# Nanobody mutations against a bacterial transcriptional regulator

The target was a transcriptional regulator from Pseudomonadota, or possibly one domain of it.

Target sequence: MKLEEAAKQLEALGNPTRLAIYRILIRHGKDGCPVGEIRKKLDIPASTLSHHIGKLVNAGLITQERDSRSLFCKADLTNMDTLMTFLARNCCAEESCFQIAS

Starting nanobody, numbered sequentially along the chain: EVQLVESGGGLVQAGGFLRLSCELRGSTISNVAVAWFRQAPGKEREFVAGMGRKTTYAEFVKGRFTISRDNAKSTVYLQMSSLKPEDTAIYFCARFLPGNTDFREKFALYWGRGTQVTVSS

Structure prediction before any mutation:
Amino acid sequence: MKLEEAAKQLEALGNPTRLAIYRILIRHGKDGCPVGEIRKKLDIPASTLSHHIGKLVNAGLITQERDSRSLFCKADLTNMDTLMTFLARNCCAEESCFQIAS
Amino acid sequence: EVQLVESGGGLVQAGGFLRLSCELRGSTISNVAVAWFRQAPGKEREFVAGMGRKTTYAEFVKGRFTISRDNAKSTVYLQMSSLKPEDTAIYFCARFLPGNTDFREKFALYWGRGTQVTVSS
């Protein structure tokens, strides 16, 4: 993952509504969650939800899929793993961080 | 690229034991959660044991299996004892996000290809 991609994803999550959407979706794993259910849980206008979903999709954090008559949102769990790994990469690689007692 | 490689399966008589290994390649993170699942012919894949912040076992295990890990080898083990013919299945390991505590399949990120365990009477 490149720095610019990570920054874009963090910026998209840096909003209380988008963070709430993401946390709902991650609790559903790969099954995802119908958009109508997300709207009910957050109690926000459909247009507001659609706007925020669009930003999360554009950042690559979630996907939308149509299942017959329903529109589903899913968190991209593999992408989240990559982002978490990028942020934690080389943690304490410099010895000056801390001396580890044996 | 993250890969999970299971090994240690085989044919064993009832009452016997096996140790399955799951090597995590392309991942050296000791904080991740890993679980074992199994799938018998004609049945749905089911949870066996998981290890993350907590260790969890399916009820049917009843103390017969132990999950453990060796972080230096990036390997998770399933020690199986008192094996029964009902334990015959393909055994899979799966990796989850750090901090995961729910080992349902919908939370698994990566799967191994599986290793066959056959228990004869």

All structures and effects on binding described here came from calculation, not experiment.

## CDR3 against the target's helices and loop

The first candidate changed Arg95 to Lys and Leu109 to Asp in the nanobody's CDR3, and was predicted to bind worse than the starting design. Arg95 had formed a salt bridge with target Asp81, while Leu109 lay against target Leu77 and Asp81. The candidate could not be placed reliably. Lysine kept the positive charge, so the likelier problem was a carboxylate beside the acidic Asp81.

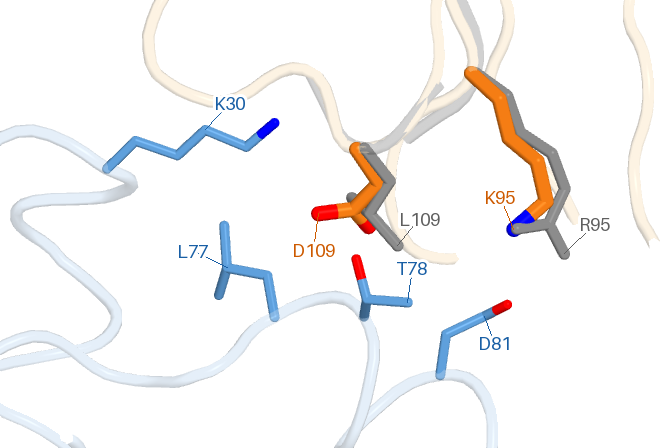
Leu109 to Asp and Arg95 to Lys, overlaid on the earlier pose near target Leu77 and Asp81, with old side chains gray, new ones orange and target residues blue. These views use one predicted model apiece and draw its polar contacts as dashes; the text goes by what most predictions agree on, which may be fewer bonds.

Changing Phe107 to Asn and Ala108 to Asp in CDR3 also weakened predicted binding. Phe107 had rested on target Arg27 and Gly29, and Ala108's backbone had hydrogen-bonded to target Lys30. No dependable pose emerged, perhaps because a small amide could not cover the same surface as an aromatic ring. The starting design remained the baseline.

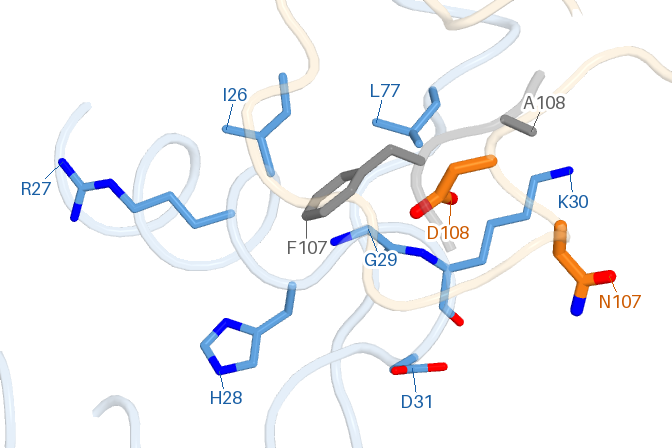
Phe107 to Asn and Ala108 to Asp, overlaid on the earlier pose near target Arg27, Gly29 and Lys30.

Asn100 to Trp with Leu109 to Ile, again in CDR3, was predicted to be strongly beneficial. Asn100 had made no lasting contact, whereas the tryptophan reached target Ile26. Ile109 kept leucine's contacts and added target Thr78. Both mutations plausibly buried more nonpolar surface, and both entered the new baseline.

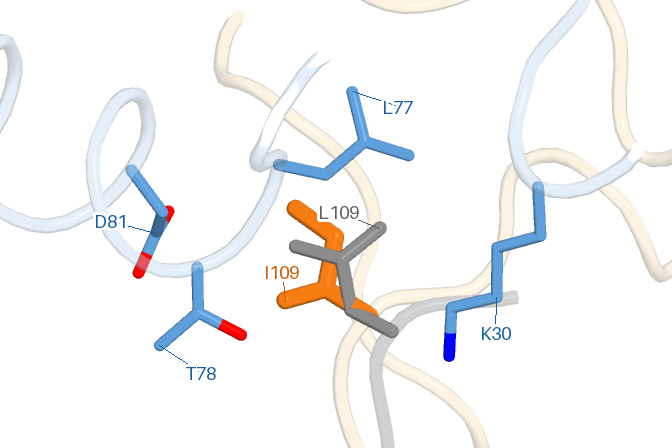
Leu109 to Ile, with target Leu77, Thr78 and Asp81.

## CDR1 and the edges of CDR3

The next candidate combined Thr28 to Trp in CDR1 with Lys106 to Arg in CDR3, and the calculation disfavored it. Trp28 made new contacts with the target's helix from Asp81 to Ala88, and CDR1 paired its backbone with the target's C-terminal tail. Arg106 kept lysine's backbone hydrogen bond to target Lys30 and salt bridge to Asp31, but no longer lay against target His28. The nanobody also shifted, and its Ile109 left target Asp81. The new contacts may have come at the expense of the CDR3 fit.

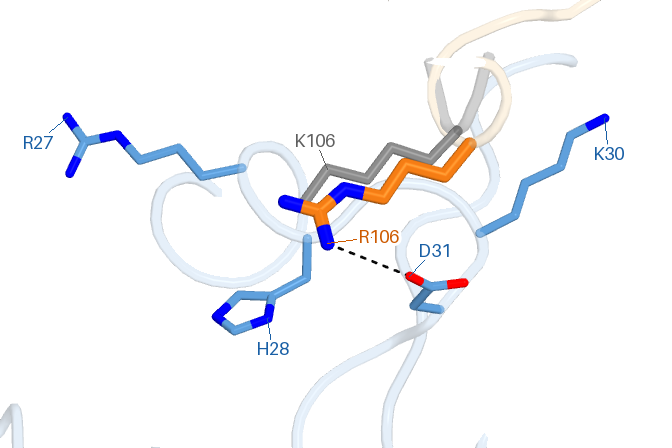
Lys106 to Arg, with target His28, Lys30 and Asp31.

Predicted binding was weaker with Ser30 to Arg in CDR1 and Ile109 to Leu in CDR3. Neither residue at position 30 engaged the target steadily. Leucine gave up the contact with target Thr78, suggesting that isoleucine's branching fitted this patch better, although the arginine may also have contributed.

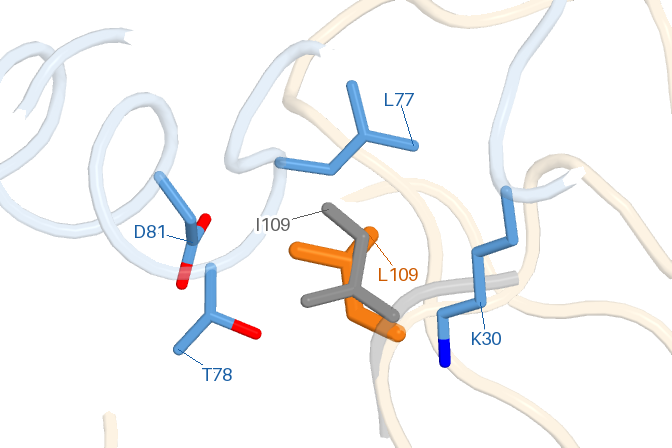
Ile109 to Leu, with target Leu77, Thr78 and Asp81.

Ser30 to Lys, paired with Tyr110 to Lys in CDR3, was predicted to be deleterious. The nanobody's position 30 still found no partner. Tyr110 had leaned on target Thr78, and the flexible, charged lysine did not replace that contact, which probably explained the loss.

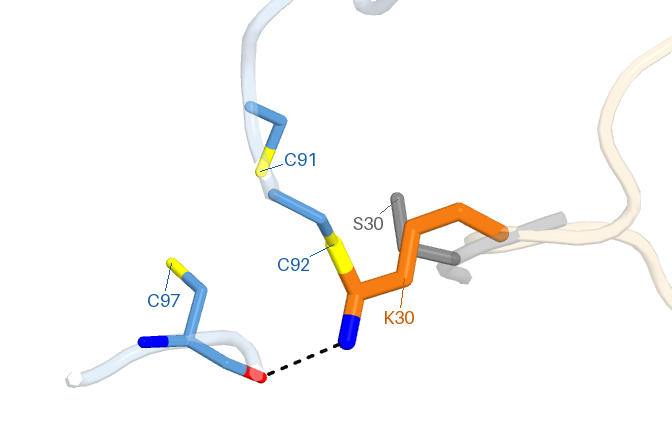
Ser30 to Lys, with target Cys91, Cys92 and Cys97.

A candidate carrying Trp100 to Asn and Thr101 to Tyr in CDR3 was predicted to bind worse. The contact with target Ile26 disappeared, and Tyr101, like the threonine before it, stayed clear of the target. An aromatic ring seemed useful at position 100, but not one residue along. The baseline still differed from the start only by Trp100 and Ile109.

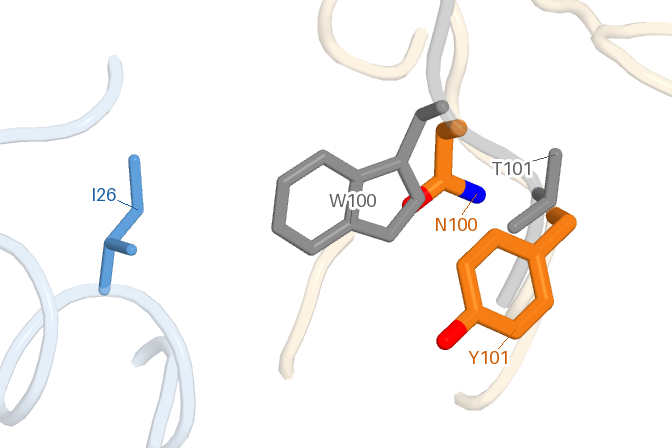
Trp100 to Asn and Thr101 to Tyr, with target Ile26.

## CDR3 around target Asp81 and Lys30

With Leu97 to Thr and Tyr110 to Leu, predicted binding was much weaker. Leu97 had nestled against target Ile26, Met80 and Asp81, and Tyr110 against Thr78. The model found no convincing arrangement for this candidate. A shorter, more polar threonine would be expected to fill that largely hydrophobic site poorly, though the tyrosine ring was lost too.

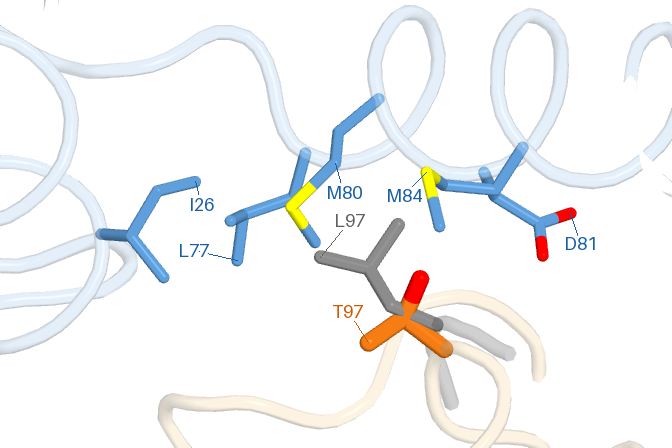
Leu97 to Thr, with target Ile26, Met80 and Asp81.

The calculation strongly disfavored Arg95 to His together with Phe96 to Tyr. In the baseline, Arg95 formed the salt bridge with target Asp81 and a hydrogen bond to Thr85, while Phe96 only grazed Asp81. The candidate's placement was uncertain. Histidine is shorter and mostly uncharged at neutral pH, so a lost salt bridge was a reasonable explanation.

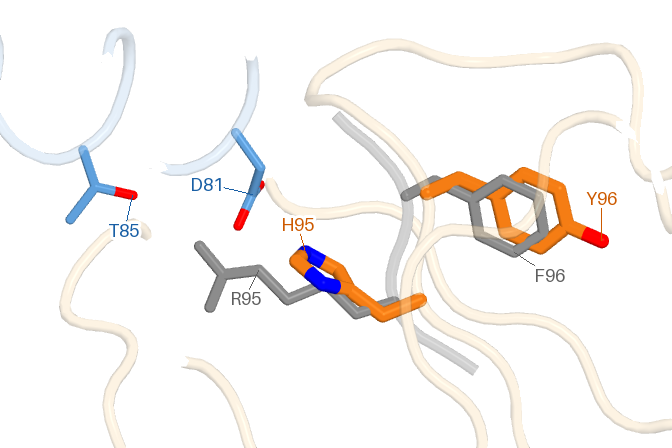
Arg95 to His and Phe96 to Tyr, with target Asp81 and Thr85.

Ala108 to Glu with Tyr110 to Thr was predicted to bind far worse. Glu108 kept the backbone hydrogen bond to target Lys30 and added a salt bridge to it. However, Thr110 did not hold target Thr78, the pose moved, and the nanobody's Lys106 stopped packing against target Asp31. An exposed salt bridge often contributes little, and this one apparently could not offset the losses.

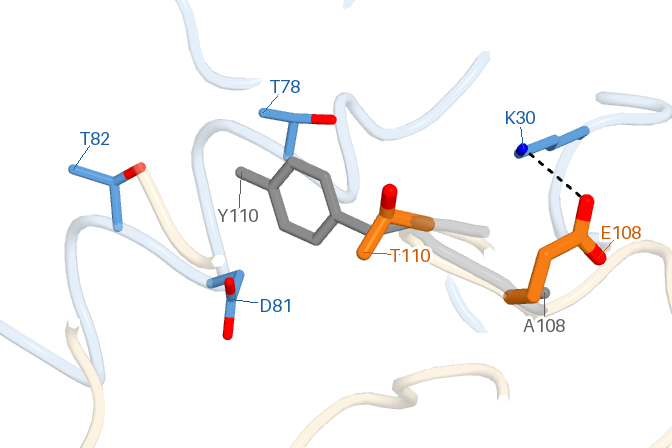
Ala108 to Glu and Tyr110 to Thr, with target Lys30 and Thr78.

Next came Ser30 to Thr in CDR1 and Lys106 to Pro, a pair predicted to be deleterious. Thr30 made no steady contact. Pro106 preserved the backbone hydrogen bond to target Lys30 and still touched Asp31, but lost the salt bridge and the contact with target His28. The side chain at 106 therefore appeared to matter as well as its backbone.

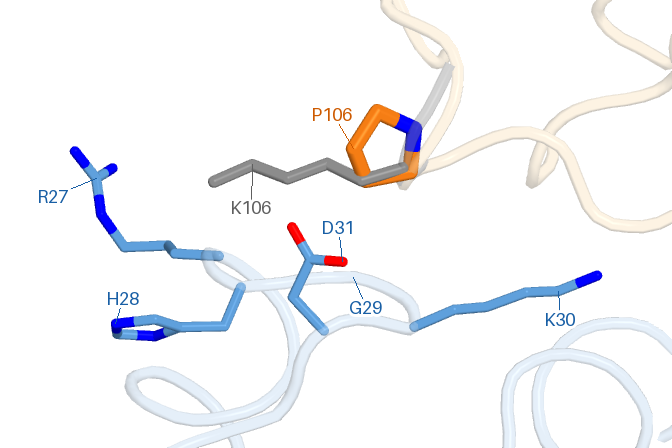
Lys106 to Pro, with target His28, Lys30 and Asp31.

Leu97 to Phe and Tyr110 to Leu gave much weaker predicted binding. No trustworthy pose remained to replace the contacts with target Ile26, Met80, Asp81 and Thr78. Phenylalanine may have been too bulky where threonine was too small, but both candidates carried Leu110, which could equally have been responsible.

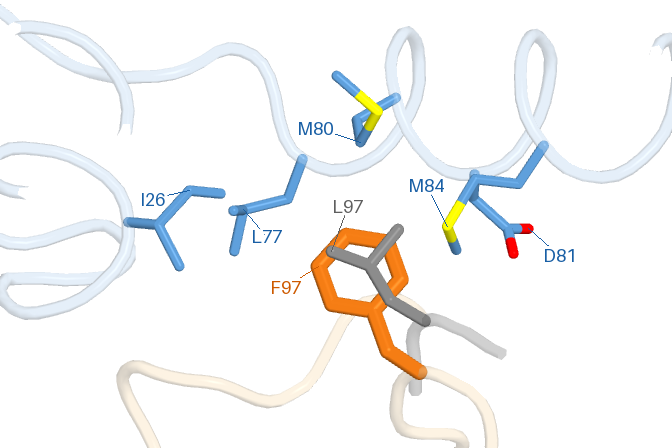
Leu97 to Phe, with target Ile26, Met80 and Met84.

Mutating Ala108 to Phe and Tyr110 to Trp was predicted to be highly deleterious. The original residues had met target Lys30 and Thr78, respectively, and the candidate did not dock with confidence. Enlarging both may have crowded this end of CDR3. None of these candidates displaced the baseline.

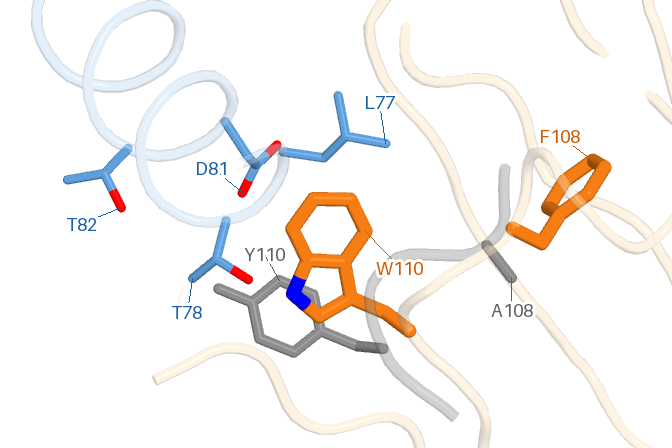
Ala108 to Phe and Tyr110 to Trp, with target Leu77, Thr78 and Asp81.

Arg95 to Lys with Ala108 to Ser was favored by the calculation. Lys95 retained the salt bridge with target Asp81, though not the hydrogen bond to Thr85. Ser108 kept its backbone bond to target Lys30 and gained further hydrogen bonding to it, presumably through its small hydroxyl group. Both mutations joined the baseline. Lysine's acceptability here also pointed to Asp109 as the first candidate's problem.

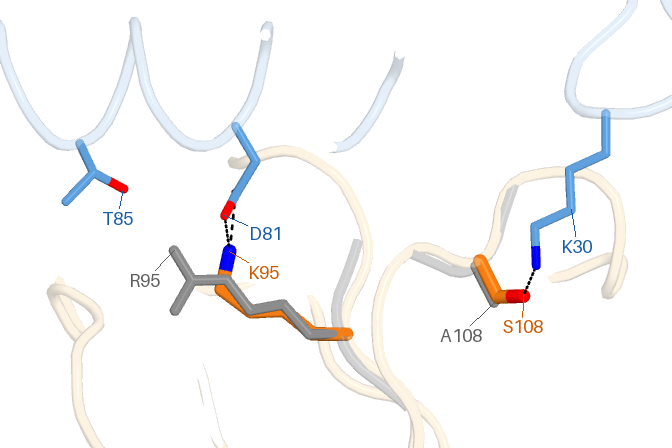
Ala108 to Ser and Arg95 to Lys, with target Lys30, Asp81 and Thr85.

Against this baseline, Ser108 to Leu and Tyr110 to Trp were together predicted to bind worse. Leu108 kept only the backbone bond to target Lys30. Trp110 still covered target Thr78 and added a hydrogen bond to Asp81, but the nanobody's Trp100 lost target Ile26. The larger side chains may have disturbed how the loop sat.

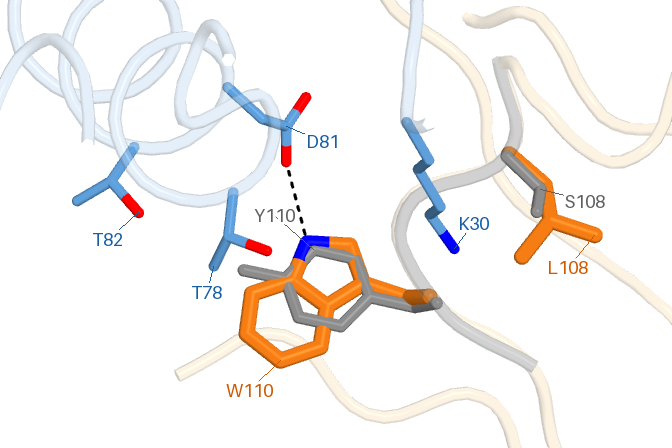
Ser108 to Leu and Tyr110 to Trp, with target Lys30, Thr78 and Asp81.

## CDR1 and the helix carrying target Thr85

Predicted binding was stronger with Thr28 to Trp and Ser30 to Pro, both in CDR1. Thr28 had just brushed target Thr85, and neither new side chain made a steady contact. Instead, the nanobody's Ser27 gained hydrogen bonds to target Asp81 and Thr85, and its Ile29 settled against target Ala88. Proline restricts the backbone and may have helped position the loop, but its effect was not separated from tryptophan's. Both were carried forward.

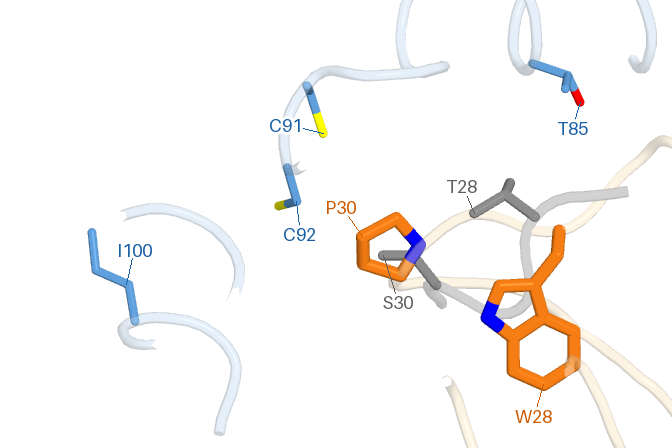
Thr28 to Trp and Ser30 to Pro, with target Thr85, Cys91 and Ile100.

The calculation disfavored Gly26 to Pro in CDR1 combined with Tyr110 to Ala in CDR3. Unlike glycine, Pro26 reached the target, but only skimmed its Arg89. Ala110 lost target Thr78, and the new contacts of the nanobody's Ser27 and Ile29 vanished. CDR1 may have needed glycine's flexibility, although the missing tyrosine offered another explanation. The baseline was kept.

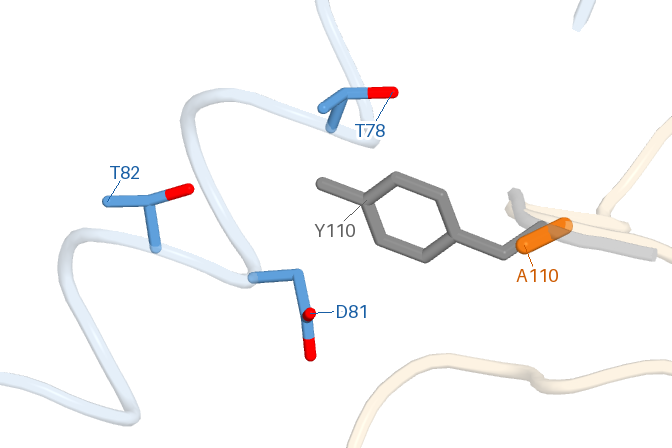
Tyr110 to Ala, with target Thr78, Asp81 and Thr82.

## The whole interface

The best design carried Thr28 to Trp, Ser30 to Pro, Arg95 to Lys, Asn100 to Trp, Ala108 to Ser and Leu109 to Ile. It was predicted to bind far better than the starting nanobody, with moderate confidence in the modelled interface.

Final sequence: EVQLVESGGGLVQAGGFLRLSCELRGSWIPNVAVAWFRQAPGKEREFVAGMGRKTTYAEFVKGRFTISRDNAKSTVYLQMSSLKPEDTAIYFCAKFLPGWTDFREKFSIYWGRGTQVTVSS

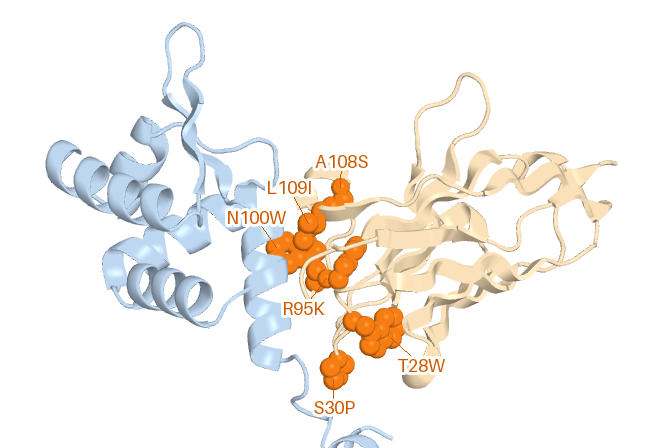
The final complex, with the target pale blue, the nanobody pale orange and side chains that differ from the start as orange spheres.

CDR3 carried most of the interface. The predictions favored nonpolar cover from the nanobody's Leu97, Pro98 and Trp100 over target Ile26, Met80 and Met84, and from Ile109 and Tyr110 around target Leu77 and Thr78. They also favored a long, positive side chain at 95 to meet target Asp81. Along the target's stretch from Arg27 to Asp31, the preferred set was lysine at 106, aromatic Phe107 and a small hydrogen-bonding serine at 108. In CDR1, Trp28 with Pro30 appeared to help indirectly, with Ser27 and Ile29 meeting the helix at target Thr85.

The predictions disfavored candidates with acidic residues at 108 or 109, bulky ones at 108, histidine at 95, proline at 26, or any tested replacement of Leu97, Lys106, Phe107 or Tyr110. Because every candidate changed two positions, these were preferences inferred from pairs. In general, the calculation favored added contacts that left the existing CDR3 fit intact.